Redesigning a minibinder against a tetratricopeptide repeat protein

The target was a tetratricopeptide repeat protein: MRHWQRTIEQGNRCFVTGALIDAREHYLHALALAQVLLERWGDADEAVMAFVISHHNLADLHLQLEQPEETAEYLCACHERLLRVSADQKLPLALRQAAQHHSRRTYVELLSFIGEHGAYPRTERLLKGPPNAEVRPEFLAPPPSLRYH

The starting binder was: MDISEFIKFFGLSDELKREIELLIIELERLFLVLQESEKDYKFLIIYRPGAGDTKKRLLKNFIKLVKKLIELLREAEKK

Backbone model:
């Protein structure tokens, strides 16, 4: 965990100062570390958060580089992985629950990206997936202001 | 069900339908942030640049969409 923390913070320092190439290198390293944490770290919630942040920081970086296709890949890869982890009965319960918990954030990030930048083939395939996988997780009731009786 | 049926039943313009869908997305984002645990929030603000301003950005986006929706409804009313 500490190696990931130092690496993501190095990327963040580069990112906020505009050194985007150096930031990308640090974020890719942080993503590789987060893959290991997801499999081996004792706090499943922290491991999932590190994995999500590594992807979303890369997505944010690629938006600043005006590369929305790359952004879509990182957002989709992150959300898809959380869905797979949450459904994998061979994985520890704590990890499955953490993946399910954070999958709402990754879902909303995808929807926000589509709303601002339009649909991409990668995002369409993920969100309109198999019949028993609803396109949208039903975590909350529809917004009251748009509900009509 | 209610929102989809409303749009279909009233035959709203494609532009108005799209703005309503965007508004729903922004409300879902706001609700996600409001239900966020203190632990998750602390982790996010440390490691994701700009996460501390997320609530302000979401509110600004929501207001922008509401203003756009109001403008579209006024234009439709004049027809």
């Amino acid at each position: 965990m500490r190696h990931w923390q130092r690496t993501i913070e190095q990327g963040n320092r580069c990112f906020v100062t505009g050194a985007l190439i150096d930031a990308r290198e640090h974020y890719l390293h942080a993503l590789a570390l987060a893959q290991v944490l997801l499999e081996r770290w004792g706090d499943a919630d922290e491991a999932v958060m590190a994995f999500v942040i590594s992807h979303h920081n890369l997505a944010d970086l690629h938006l600043q580089l005006e590369q929305p296709e790359e952004t879509a890949e990182y957002l989709c890869a992150c959300h898809e992985r959380l869905l797979r982890v949450s459904a994998d009965q061979k994985l520890p319960l704590a990890l499955r629950q953490a993946a399910q918990h954070h999958s709402r954030r990754t879902y909303v990030e995808l929807l926000s990206f589509i709303g601002e930048h339009g649909a991409y083939p990668r995002t369409e395939r993920l969100l309109k997936g198999p019949p028993n996988a609803e396109v949208r997780p039903e975590f909350l009731a529809p917004p009251p202001s748009l509900r009509y009786h | 069900m209610d929102i989809s049926e409303f749009i279909k039943f009233f035959g709203l313009s494609d532009e108005l339908k799209r703005e309503i869908e965007l508004l729903i997305i922004e409300l879902e984002r706001l609700f996600l942030v409001l239900q966020e645990s203190e632990k998750d929030y602390k982790f996010l603000i440390i490691y994701r640049p700009g996460a501390g301003d997320t609530k302000k950005r979401l509110l600004k986006n929501f207001i922008k969409l509401v203003k756009k929706l109001i403008e579209l409804l006024r234009e439709a009313e004049k027809k």

Every structure and binding outcome here was computed, not measured.

1. The D40Y/Y47H/R48T variant was expected to bind less tightly than the starting binder, which remained the working design. Binder R48 had formed salt bridges with target D60 and E109 and a hydrogen bond with H56. The short, neutral threonine kept none of these, a plausible cause of the loss, although the other swaps and a shifted pose clouded the comparison.

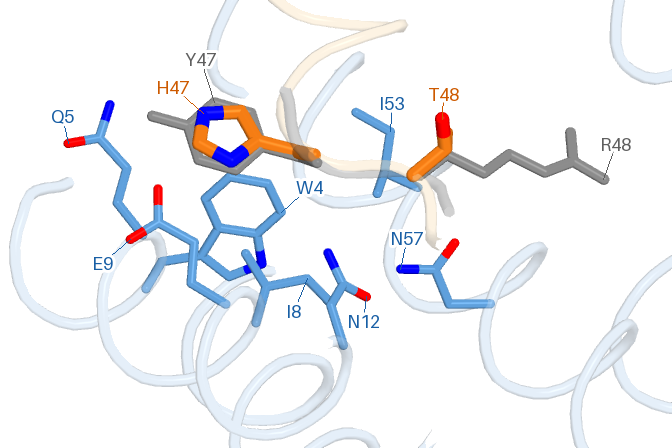
Y47H/R48T with target W4, Q5, N12 and N57, showing old side chains in gray, new ones in orange and target residues in blue. The close-ups each come from a single predicted structure, whose polar contacts are dashed; the text counts only contacts that most of the models share.

2. I25Y/D40E/N61E was predicted to enhance affinity and became the working design. Binder D40 had sat near the like charge of target D45; the longer glutamate lay against target M49 and H102, perhaps easing repulsion. The pose shifted, position 25 exchanged target L111 for Y107, and binder E61 made no lasting contact. No single swap could be credited.

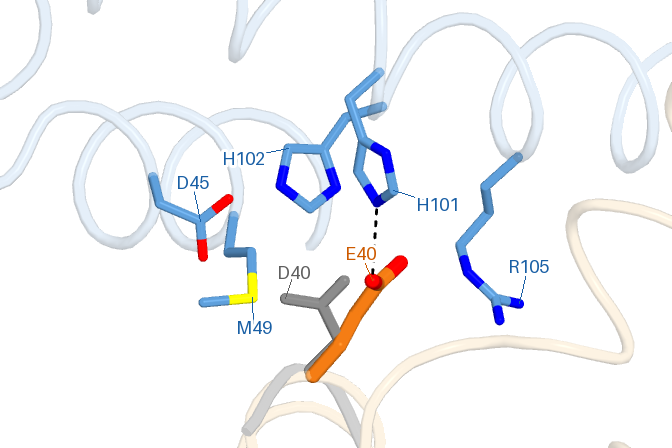
D40E with target D45, M49, H101 and H102.

3. For L32Y/V33H/L44P, the prediction was far looser binding, and the swaps were dropped. Binder L32 and V33 had rested on the target helix bearing R104, and binder L44 on target I53. No reliable pose emerged to explain the loss, though proline may have disrupted the binder's third helix.

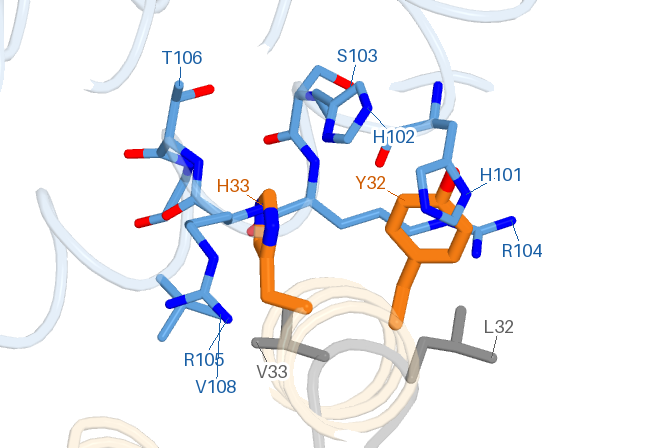
V33H/L32Y, overlaid on the earlier pose, with target R104, R105 and V108.

4. E26Q/I46K was classed as affinity-enhancing in the prediction and was carried forward. On the binder's second helix, Q26 still lay against target Y107 and L111 but added a hydrogen bond to Y107. A neutral amide may have suited this largely nonpolar patch better than a charge. Binder position 46 only grazed the target before and after.

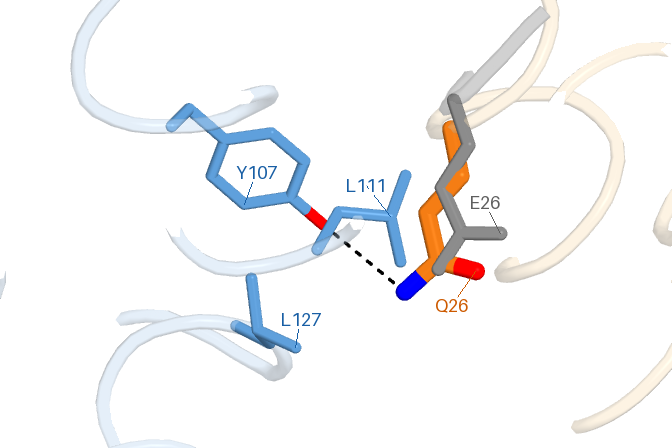
E26Q with target Y107, L111 and L127.

5. With F9A/Q26E/E40D, modelled binding worsened, and the working design stood. Two swaps were reversions: binder position 26 lost its hydrogen bond to target Y107, while position 40 gave up a salt bridge with target R105 and again approached D45. Either could have mattered, as could shrinking binder F9 outside the interface.

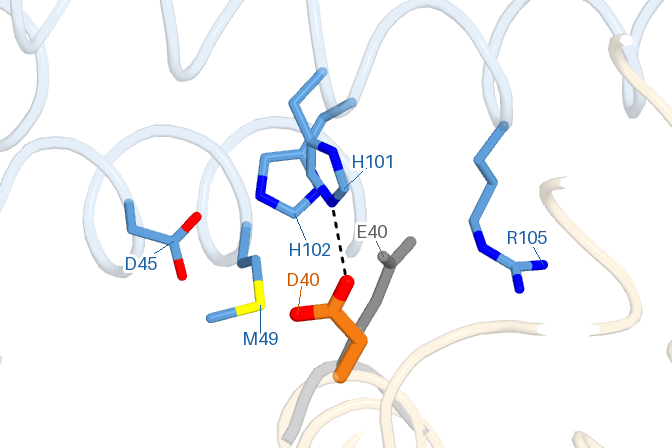
E40D with target D45, H101 and R105.

6. For L22M/E36Y/R48Y, the computed result was a large loss of binding, and the variant was discarded. In the loop after the binder's third helix, Y48 hydrogen-bonded to target D60 but could not replace arginine's salt bridges to D60 and E109, again suggesting a need for positive charge. Binder positions 36 and 40 also lost their bridges to target R105.

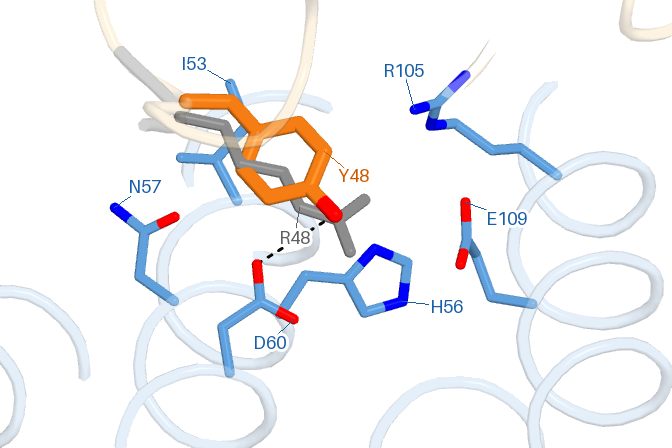
R48Y with target H56, D60 and E109.

7. The S4Y/E36P/T54S variant was expected to bind more tightly and became the working design. On the binder's first helix, the large ring of Y4 reached target F139; on its fourth, S54 hydrogen-bonded to target E109. Binder P36 surrendered the salt bridge to target R105, so that pairing appeared dispensable in this combination.

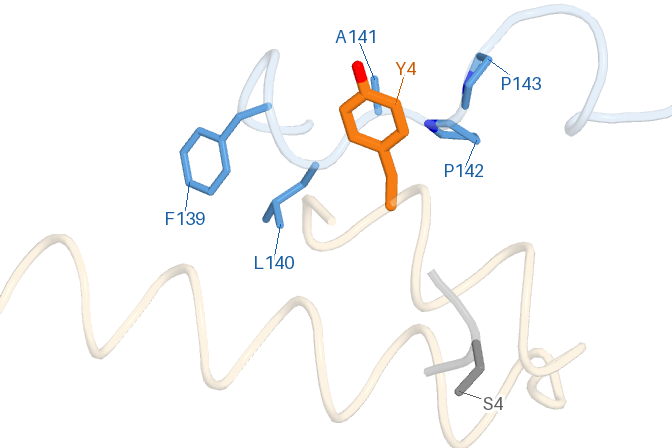
S4Y with target F139 and L140, the old binder overlaid on the new pose.

8. E40Q/S54Y/K64V was predicted to reduce affinity and was set aside. Binder Q40 traded the salt bridge with target R105 for a hydrogen bond to H102. Binder Y54 still bonded to target E109, but nearby binder R57 lost its bridge to target D60, possibly because the bulky ring disturbed it.

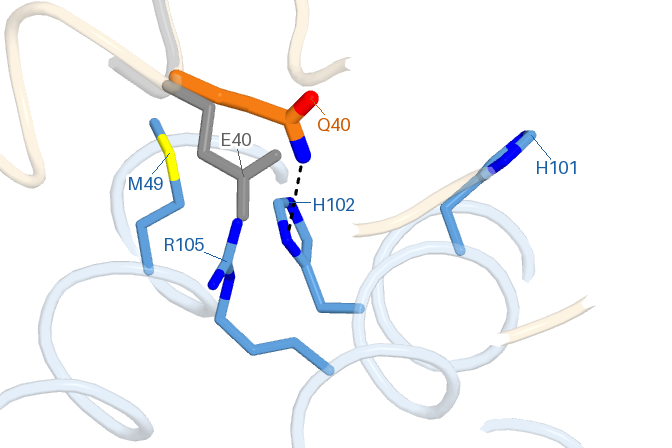
E40Q with target M49, H102 and R105.

9. For I24V/Y25T/L58D, the prediction was looser binding, so nothing changed. Binder T25 lost tyrosine's contacts with target Y107 and P130. On the fourth helix, binder D58 kept leucine's contact with target V108 and hydrogen-bonded to S112, but placed a negative charge beside target E109, a likely penalty.

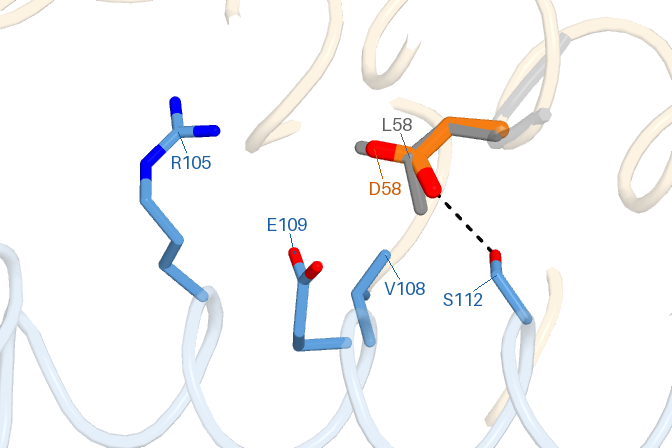
L58D with target V108, E109 and S112.

10. I3V/E28D/L58R was classed as affinity-reducing in the prediction and was not kept. Binder R58 formed a salt bridge with target E109 but approached the positive R105, and binder S54 lost its bond to E109. Binder D28 gained contacts with target P137 and E138. Lying between opposite target charges, position 58 seemed better served by neutral leucine.

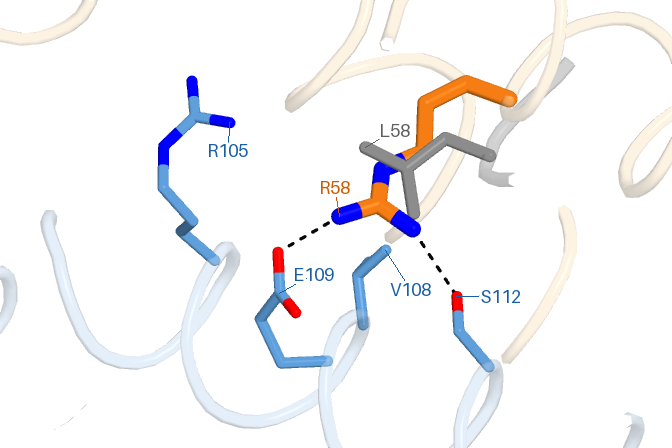
L58R with target R105, V108, E109 and S112.

11. With I3F/R29Q/E40Q, modelled binding held, and the working design was retained. Binder F3 stayed off the interface, and position 29 moved from target R104 to Y107. Binder Q40 again gave up the bridge to target R105, suggesting that this swap alone did not explain trial 8.

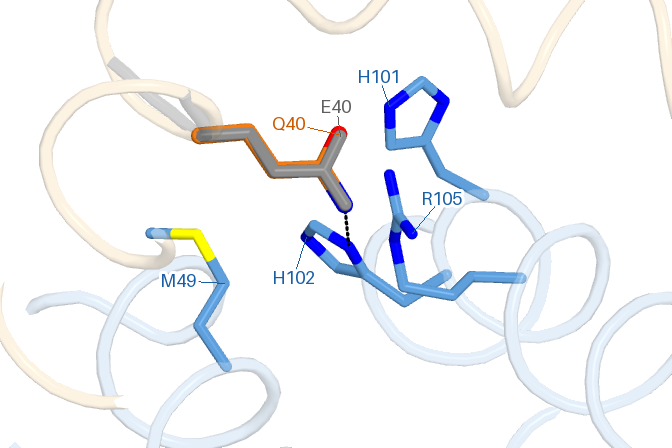
E40Q with target M49, H101, H102 and R105.

12. For Q26V/Y47V/K64M, the computed result was a large loss of binding, and the variant was rejected. Binder Y47 had nestled against target W4, I8 and I53, and binder Q26 had hydrogen-bonded to target Y107. Valine favors helices poorly and was introduced into two, but without a dependable pose the cause remained uncertain.

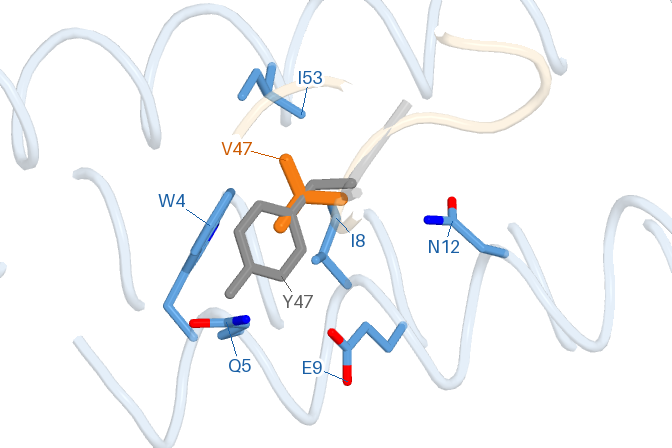
Y47V with target W4, Q5, I8 and I53.

13. The L22F/V33T variant was expected to bind about as well as the working design, which stayed. Binder position 22 remained peripheral. Binder T33, similar in shape to valine, no longer touched target R104 but kept the contacts with R105 and V108, including the backbone hydrogen bond to R105.

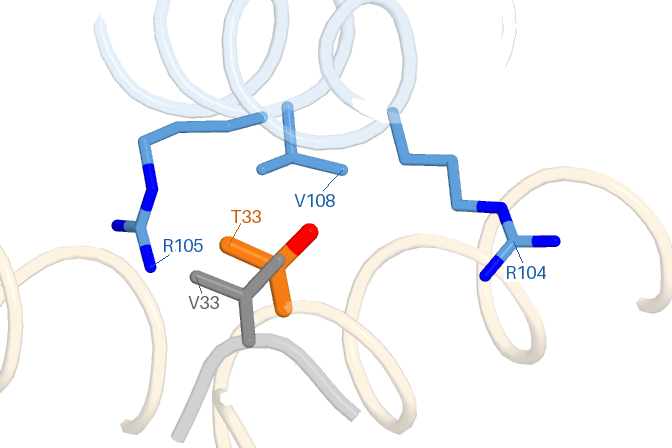
V33T with target R104, R105 and V108.

14. K46E/Y47H was predicted to preserve affinity and was not adopted. Binder H47 lost the hydrogen bond to target Q5 but retained most ring contacts and the backbone bonds to target N12 and N57. Binder position 46 remained marginal. This tolerance pointed toward R48T or D40Y as the liability in trial 1.

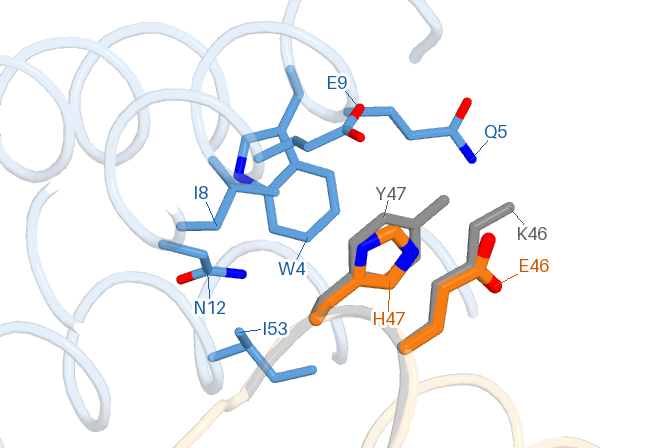
Y47H/K46E with target W4, Q5, E9 and N12.

15. For I24Y/Y25V/Y47D, the prediction was roughly unchanged binding, and the working design stood. Binder positions 25 and 47 both lost their ring contacts, though D47 kept a backbone bond to target N12. New contacts from binder E40 and L44 to target H101 and M49, respectively, may have compensated, but the contacts did not fully explain this tolerance.

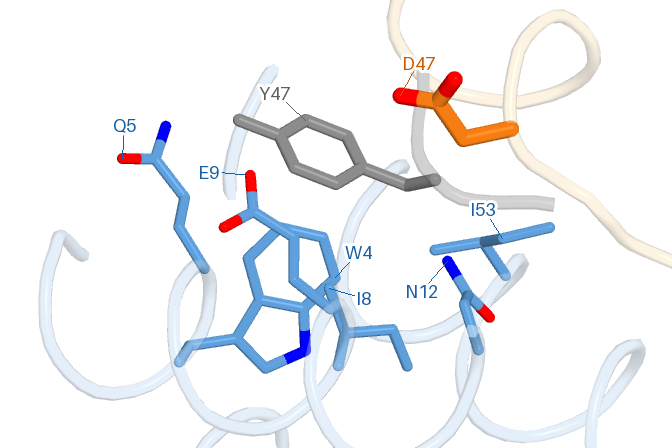
Y47D with target W4, I8, N12 and I53.

16. E28Q/R29F was classed as affinity-neutral in the prediction and was left behind. Binder position 28 made no persistent contact, while F29 leaned on target Y107 instead of R104. As in trial 11, arginine seemed unnecessary at position 29.

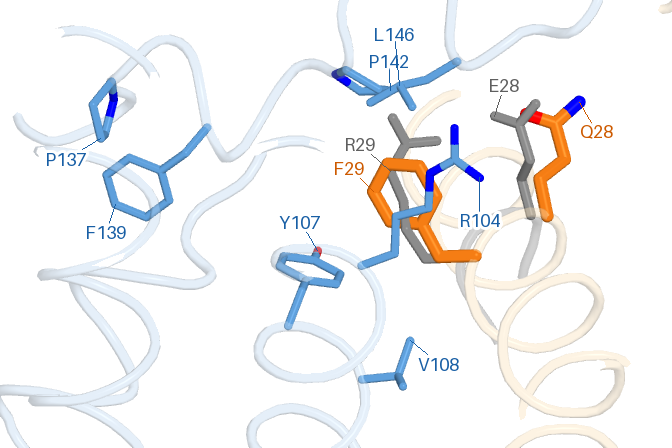
R29F/E28Q with target R104, Y107 and P137.

17. With I3M/R29E/Y47N, modelled binding held, leaving the working design in place. Binder E29 formed a salt bridge with target R104, and binder M3 reached target L140. Binder N47 packed less extensively than tyrosine but kept its hydrogen bonds, while binder K39 lost hold of target E46 and M49. Gains and losses may have cancelled.

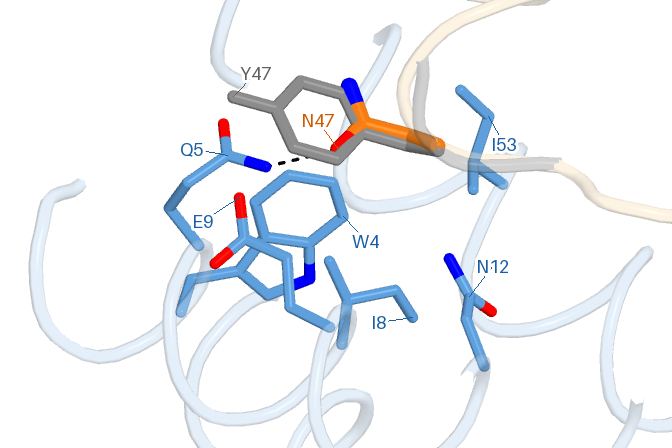
Y47N with target W4, Q5 and N12.

18. For E28R/L30M/L65D, the computed result was a large loss of binding, and the swaps were dropped. Binder M30 still met target V108 and L111, and neither R28 nor D65 steadily touched the target, yet binder Y25, Q26 and E61 all lost packing contacts. Replacing hydrophobic L65 with a charge may have unsettled the binder's own helices.

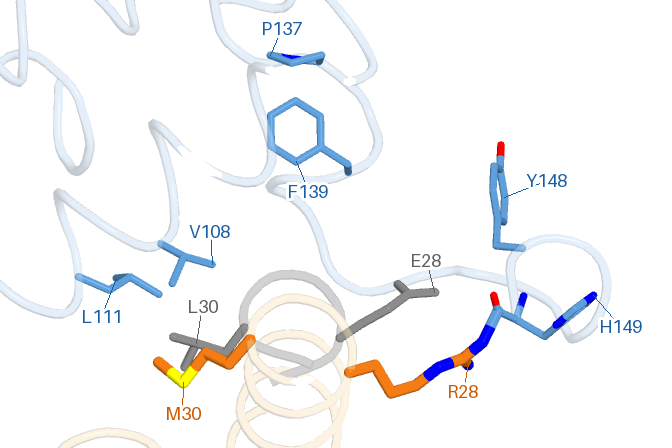
L30M/E28R with target V108, L111 and P137.

The best design came from trial 7, carried S4Y/I25Y/E26Q/E36P/D40E/I46K/T54S/N61E, and was predicted to bind far better than the start, with a confidently modelled interface: MDIYEFIKFFGLSDELKREIELLIYQLERLFLVLQPSEKEYKFLIKYRPGAGDSKKRLLKEFIKLVKKLIELLREAEKK

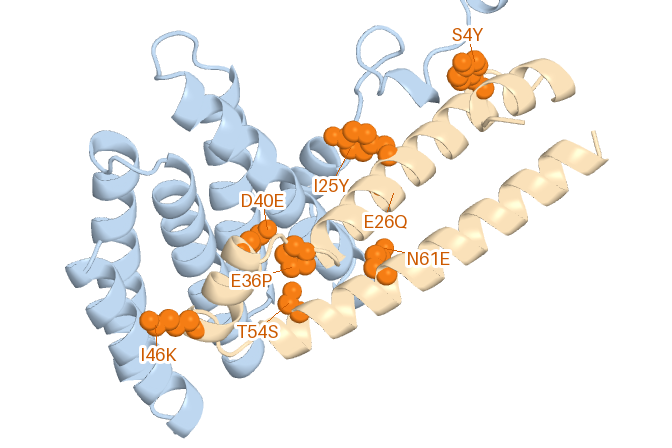
The final complex, with the target in pale blue, the binder in pale orange and side chains that differ from the start as orange spheres.

The predictions favored a binder that matched the target's charges: R48 against target D60 and E109, with K39 beside target D43, D45 and E46. Hydrophobic binder residues covered two patches, F43 and L44 around target I53, and L30, V33 and L58 around target V108. Also favored, always in combinations, were binder glutamine at 26, glutamate over aspartate at 40, an aromatic ring at 4 and a small hydrogen-bonding residue at 54.

Binder position 29 was permissive, and 47 accepted histidine, asparagine or aspartate, each keeping the backbone bond to target N12. Although no swap was tested alone, the predictions argued against removing the binder's positive charge at 48, placing charges at 58 or 65, adding bulky rings at 32, 33 or 54, pairing valines at 26 and 47, and putting proline within the third helix.